Student: What is the starting design, and how does it sit?

Tutor: It is a nanobody against a Paraburkholderia protein containing a lysozyme inhibitor LprI N-terminal domain. Every structure and binding effect here is computed, not measured.

Student: The target sequence is MLADSVKLYAYIRKISSGDKRIALDANYKLWGEKIKSDCNLIGFAFNEWKNEYSPDTDFQIAACRQKVAAQEFEFYKSLTCPDDMETSAAPKCAAIQKVLGAGR

The starting nanobody is QVQLVESGGGLVQAGGSLRLSCAASGRTISNYSMAWFRQAPGKEREFVAAVFIDGETNYADSVKGRFTISRDNAKNTVFLQMNSLKPEDTAVYYCAAAEYGFLDTNPEDYDYWGQGTQVTVSS

Predicted starting complex, target first:
């Protein structure tokens, strides 16, 4: 998921420019801050807010990172394939398959 | 956790060339922004070059046209080709990585660092 999210971001970035690219890059940075923040808190909560750390803490953080990466991926996917109107199949949607591979 | 190990440093005469390598392990670097920094004795760590996940690059003005950063995601490795070397390029060179980074020039934006490799350019 995280690698796929980054591939979508890079693709969208390549076709963007100016203020739109600046907004996209700011969003990318915010996703990075979100994954760090959310998953740090998950680790704290798993250890009952004590100064502890275990291999099980690593599993909880890894699961959290996957969950946030899935949200990021779906967000970028919505940017590359917006809701269809009466005339469908924008060229941008066709390009997603090349970026991620078939069946995604 | 990403671990970075630099290699390829050494002593070279002015006008010569060196190629630095940064081998990464622990995670693939395909989604990391990668950079080279350098630090001369008594000076602060200085930005040299960065490469984003899509191959876009950024260079310090002092090295533009002489240095080339590249990445090989299949080998999990980043390179710095240094040509037309000058005595002022003498420094310890560090590889750095940032998850969710771009072409950042501030060392504080990088999460992982290598141990450094010495480059010495004699006149």

Tutor: Numbering runs sequentially along each chain. The nanobody lies against target helices. In its CDR3 loop, Y100 nestles among the target's L2, Y28, W31, G32, I35 and E72, while E99, D104 and D111 form salt bridges with the target's R65, K29 and K36. CDR1 and CDR2 cover the target's V6, Y9 and A10. Each round edits the binder and is compared with the reference, the best design so far.

Student: Round 1 is N31Y+E99M. N31 in CDR1 touches the target's V6; E99 touches L2 and pairs with R65. Could this weaken the interaction?

Tutor: Yes, it is predicted to. No reliable pose emerges. Methionine cannot form the salt bridge, and tyrosine may crowd V6, but either could be responsible.

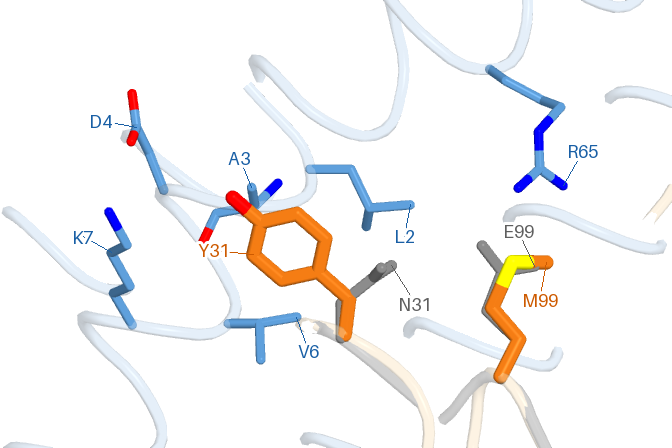
N31Y+E99M laid onto the earlier pose near target L2, V6 and R65, with old side chains gray, new ones orange and target residues blue. Dashes in these pictures mark polar contacts in a single prediction; the text counts only contacts that most of the models share.

Student: Round 2 is I53W+E56W, in CDR2. I53 rests on the target's V6 and A10, and E56 pairs with R13. Is it predicted to strengthen or weaken binding?

Tutor: To weaken it. The binder finds no convincing placement, perhaps because the tryptophans are too bulky against this helix.

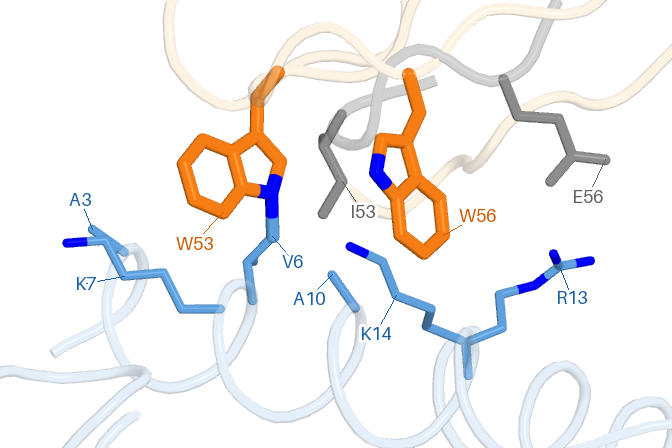
I53W+E56W beside target V6, A10 and R13.

Student: Round 3 is F102Y+D104E, in CDR3. F102 lies against the target's R13, and D104 pairs with K29. What's the predicted outcome?

Tutor: No meaningful shift. Y102 adds a hydrogen bond to R13 and E104 still reaches K29, but the binder's E56 loses its bridge to R13. Gain and loss may cancel, and the reference stays.

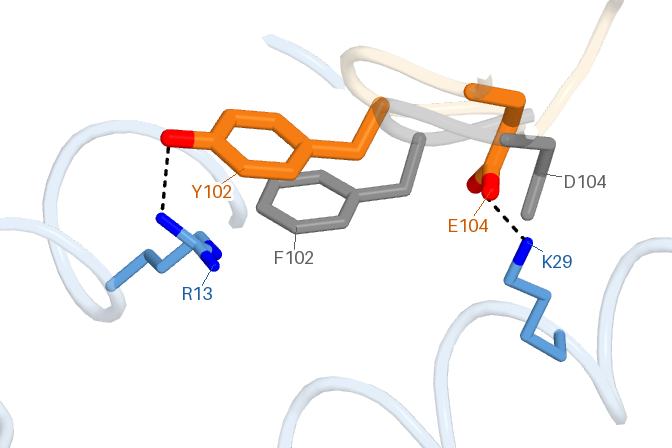
F102Y+D104E beside target R13 and K29.

Student: Round 4 is R27Y+G101W. R27 in CDR1 sits near the target's like-charged R65, and G101 in CDR3 grazes Y28 and K29. What is expected relative to the reference?

Tutor: Likely impaired binding, with no dependable pose. Removing a repulsion should help in principle, so I suspect tryptophan does not fit where glycine sat.

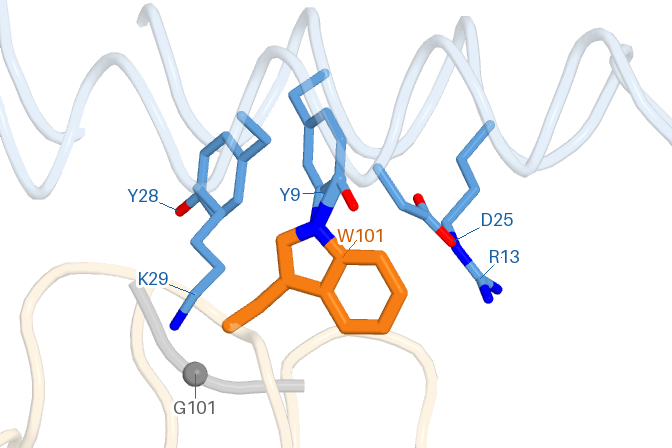
G101W near target Y28 and K29.

Student: Round 5 is G101H+D104R, changing that glycine and the partner of the target's K29. Would it bind better or worse?

Tutor: Worse, by prediction, and the placement is uncertain. Arginine would put a positive charge near K29, and histidine may crowd the loop.

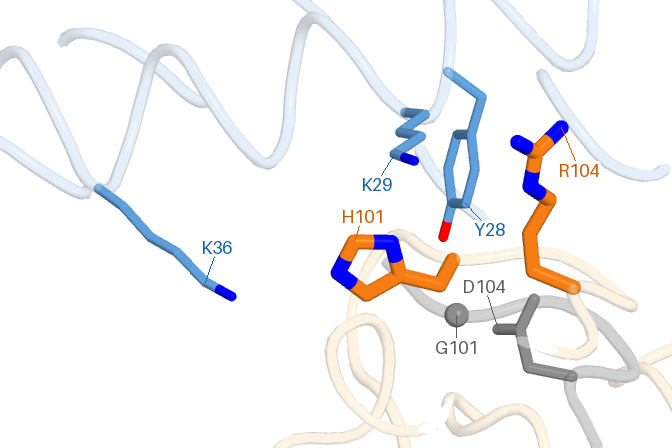
G101H+D104R near target Y28, K29 and K36.

Student: Round 6 is Y100F+F102L. Y100 fills the target's patch around Y28 and hydrogen-bonds to E72; F102 touches R13. Is it predicted to bind more strongly?

Tutor: No, it appears comparable, so the reference stays. F100 keeps L2, Y28, G32 and I35 but loses W31 and E72, while L102 moves to D25, Y28 and K29. The E72 bond seems dispensable in this combination.

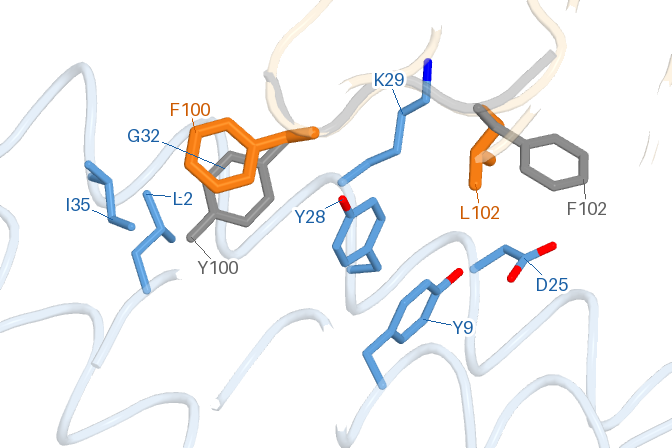
Y100F+F102L among target L2, D25, Y28, K29 and I35.

Student: Round 7 is E56D+Y100S, shortening the partner of the target's R13 and the residue in the Y28 patch. Could this weaken the interaction?

Tutor: Yes, the prediction is weaker, without a trustworthy pose. Serine probably leaves the patch uncovered, though aspartate's shorter reach may also matter.

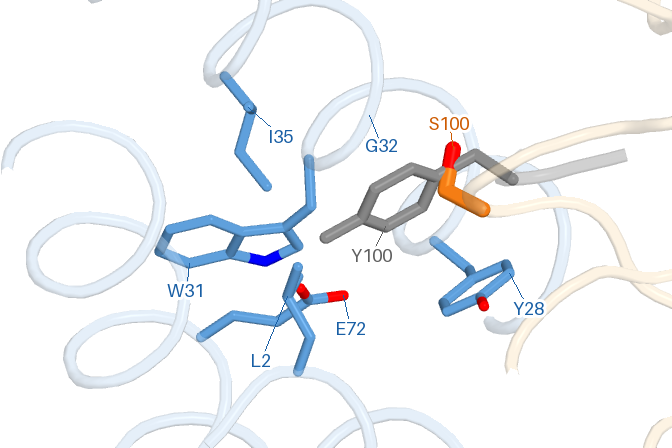
Y100S facing target Y28, W31, I35 and E72.

Student: Round 8 is Y100H+F102Y, again at the rings facing the target's Y28 patch and R13. Is it predicted to strengthen or weaken binding?

Tutor: To strengthen it greatly, making this the new reference. H100 touches Y28, W31 and G32 and hydrogen-bonds to E72; Y102 lies on R13 and hydrogen-bonds to it. The binder's E56 loses R13, but F52 gains A10, E99's backbone bonds to Y28, and D109 pairs with K29. The smaller ring may let the loop settle better. F102Y brought no gain alongside D104E, which points to histidine or the pairing.

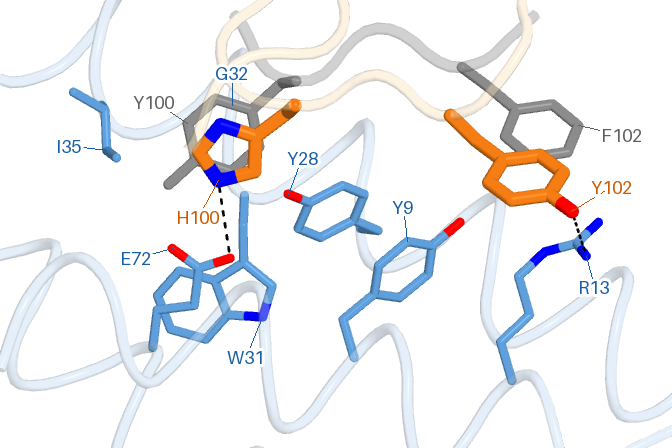
Y100H+F102Y with target R13, Y28, W31 and E72.

Student: Round 9 is I53V+L103G. I53 now touches just the target's V6, and L103 in CDR3 has no lasting contact. What's the predicted outcome?

Tutor: A reduction. V53 keeps V6, E56 regains R13 and Y102 reaches D25, but F52 loses A10. Glycine may loosen the loop; the contacts don't settle it.

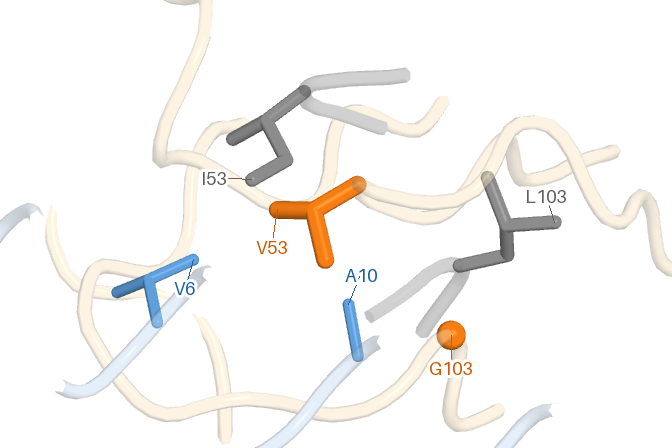
I53V+L103G with target V6 and A10.

Student: Round 10 is I53V+E108S. I53 touches the target's V6, while E108 in CDR3 holds no steady contact. What is expected relative to the reference?

Tutor: Likely improved binding, and both replacements carry forward. V53 stays on V6, S108 makes no steady contact, and the binder's N31 leaves V6, none of which explains the gain. Since the previous round shared I53V, the accompanying replacement appears to make the difference.

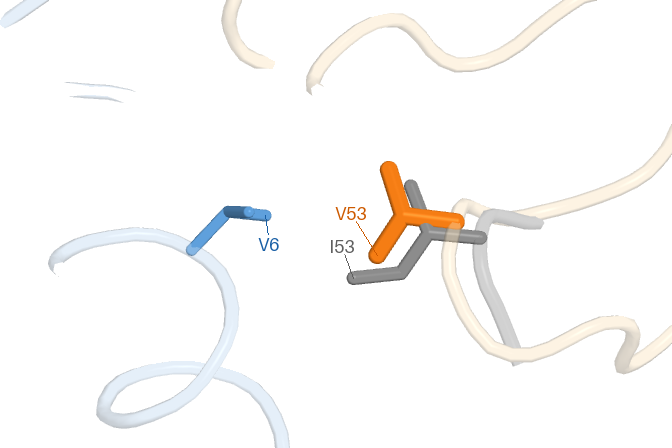
I53V beside target V6.

Student: Round 11 is Y32H+F52I. Y32 in CDR1 brushes the target's R65, and F52 in CDR2 covers V6, Y9 and A10. Would it bind better or worse?

Tutor: Much worse, in the prediction, with no credible pose. Isoleucine may not span that hydrophobic surface as a flat ring does, though Y32H could contribute.

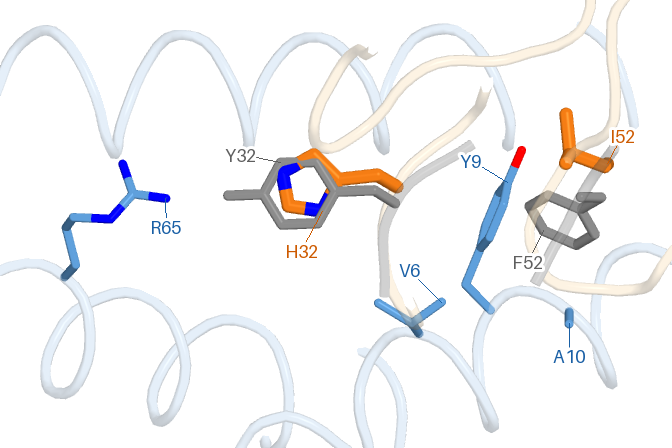
Y32H+F52I near target V6, Y9, A10 and R65.

Student: Round 12 is F52M+D109Y, changing the same ring and a CDR3 partner of the target's K29. Is it predicted to bind more strongly?

Tutor: No, far more weakly, and the pose is unresolved. Losing the ring, the charge or both could account for that.

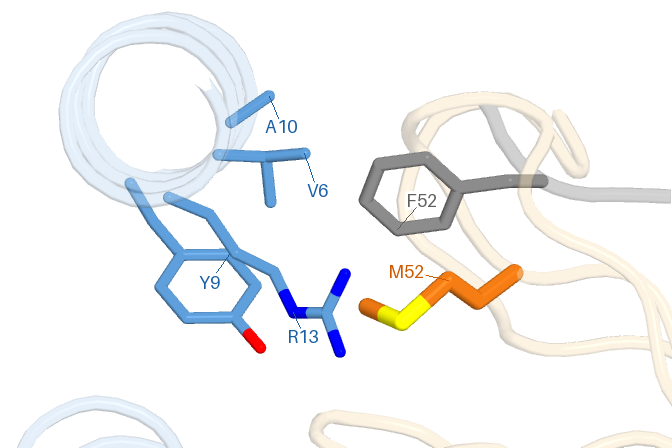
F52M near target V6, Y9, A10 and R13.

Student: Round 13 is H100Y+Y102F, restoring the original rings where H100 bonds to the target's E72 and Y102 to R13. Could this weaken the interaction?

Tutor: Yes, it is expected to. Y100 keeps the E72 bond and adds L2, I35 and a backbone bond to K29. But F102 only skims R13, the binder's D109 loses K29, and N31 leaves A3. Broader contact at position 100 apparently doesn't compensate.

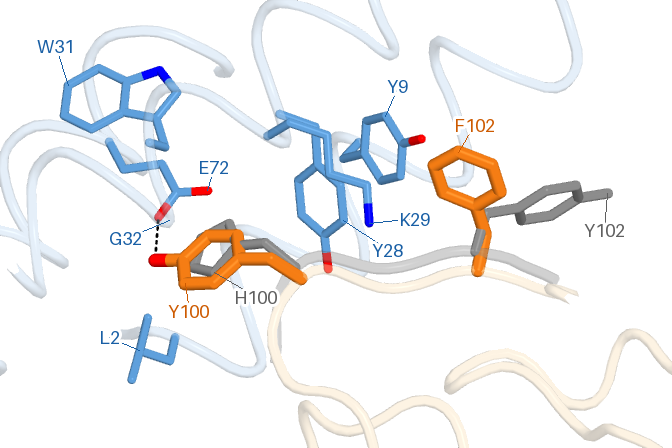
H100Y+Y102F among target L2, Y28, K29 and E72.

Student: Round 14 is H100Q+Y102D, at those same partners of the target's E72 and R13. Is it predicted to strengthen or weaken binding?

Tutor: To weaken it. Q100 bonds to E72 and Y28's backbone but loses W31, and D102 turns to K29. The binder's F52 slides from V6 and A10 toward R13 and Y28. Polar bonds seem a poor substitute for the rings' packing.

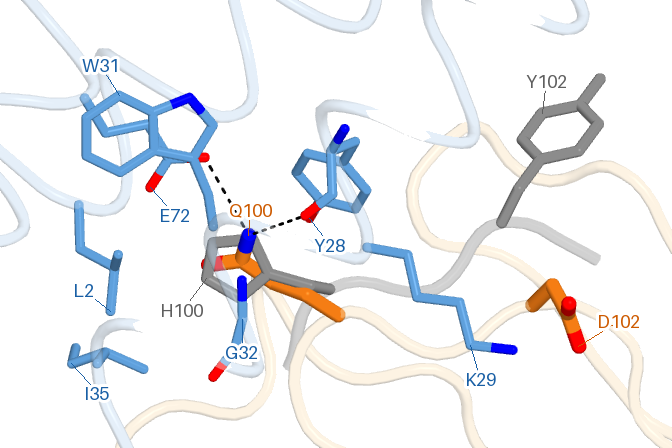
H100Q+Y102D among target Y28, K29, W31 and E72.

Student: Round 15 is F52L+D109N. F52 covers the target's V6, Y9 and A10, and D109 pairs with K29. What's the predicted outcome?

Tutor: A large reduction. L52 leaves that surface for R13, and neutral N109 loses K29. The binder's N31, V53 and D54 pick up V6, Y9 and A10, seemingly without making up for either loss.

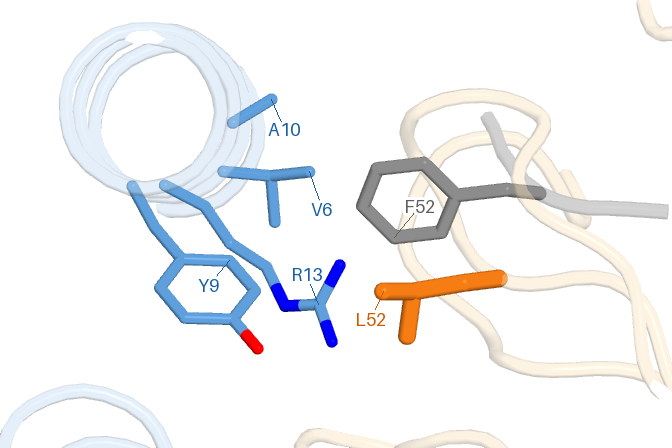
F52L near target V6, Y9, A10 and R13.

Student: Round 16 is D109I+D111Y, changing the aspartates paired with the target's K29 and K36. What is expected relative to the reference?

Tutor: Likely much impaired binding. I109 still touches K29, and Y111 touches and hydrogen-bonds to K36, but both salt bridges are gone. These lysines seem to favor opposite charge over mere contact.

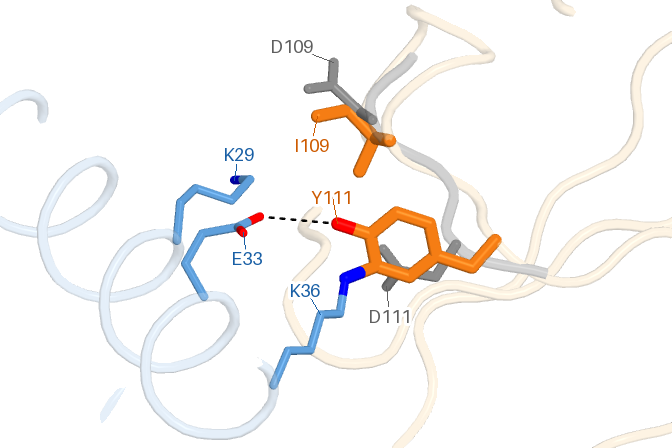
D109I+D111Y beside target K29, E33 and K36.

Student: Round 17 is E99Q+H100Y. E99 pairs with the target's R65, and H100 bonds to E72 in the Y28 patch. Would it bind better or worse?

Tutor: Far worse, as modelled. Q99 keeps the backbone bond to Y28 but loses the salt bridge. Y100 adds I35, while the binder's D109 again loses K29. The missing charge pairs are the likely cost.

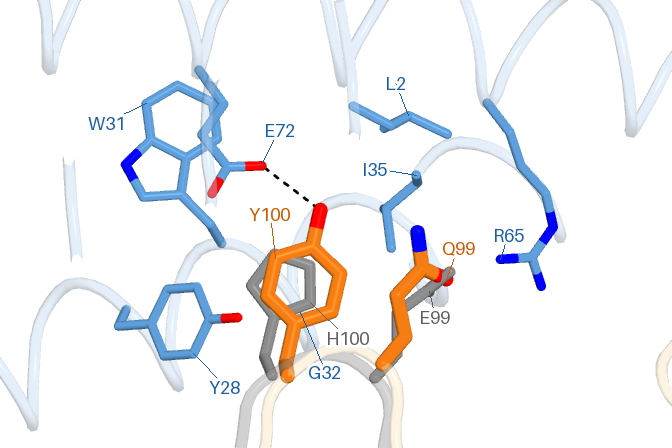
E99Q+H100Y among target Y28, I35, R65 and E72.

Student: Round 18 is N31T+A98L. N31 now touches the target's L2 and A3, and A98, at the base of CDR3, has no stable contact. Is it predicted to bind more strongly?

Tutor: Yes, and it becomes the reference. T31 touches the same residues, and L98 makes no stable contact. Threonine's methyl may suit that nonpolar spot, or leucine may brace the loop; the contacts don't say.

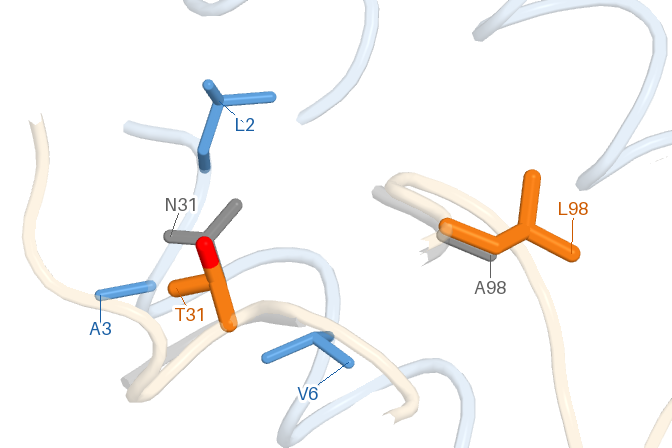
N31T+A98L near target L2, A3 and V6.

Student: Which design is best overall?

Tutor: That one, carrying N31T+I53V+A98L+Y100H+F102Y+E108S. It is predicted to bind far better than the start, with moderate confidence in its interface.

Its sequence is QVQLVESGGGLVQAGGSLRLSCAASGRTISTYSMAWFRQAPGKEREFVAAVFVDGETNYADSVKGRFTISRDNAKNTVFLQMNSLKPEDTAVYYCAALEHGYLDTNPSDYDYWGQGTQVTVSS

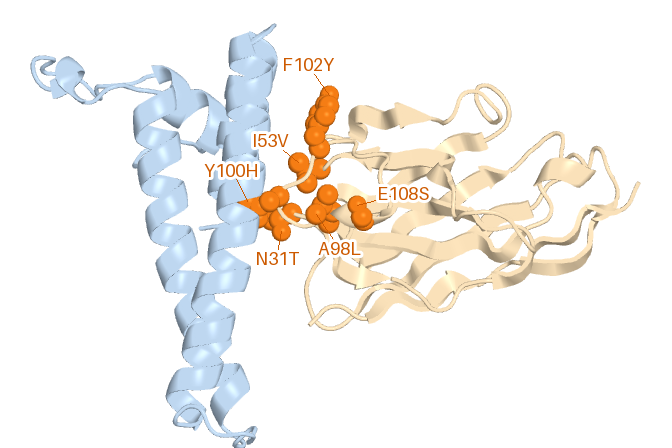
The final complex, target pale blue and binder pale orange, with side chains that differ from the start as orange spheres.

Student: So what does this target want from a binder?

Tutor: The predictions favor rings against its helices: the binder's F52 over V6, Y9 and A10, and H100 against Y28, W31 and E72, together with Y102 on R13. Modest side chains, T31 and V53, suit L2, A3 and V6. Around these, they favor acids facing the target's positive charges: E99 at R65, D104 and D109 at K29, and D111 at K36. D54 also pairs with K14 in the final model.

They disfavor removing those charges from CDR3, losing the ring at binder position 52, serine or glutamine at 100, and bulk at 53 or 101. Because replacements came in pairs, each single-position preference remains an inference.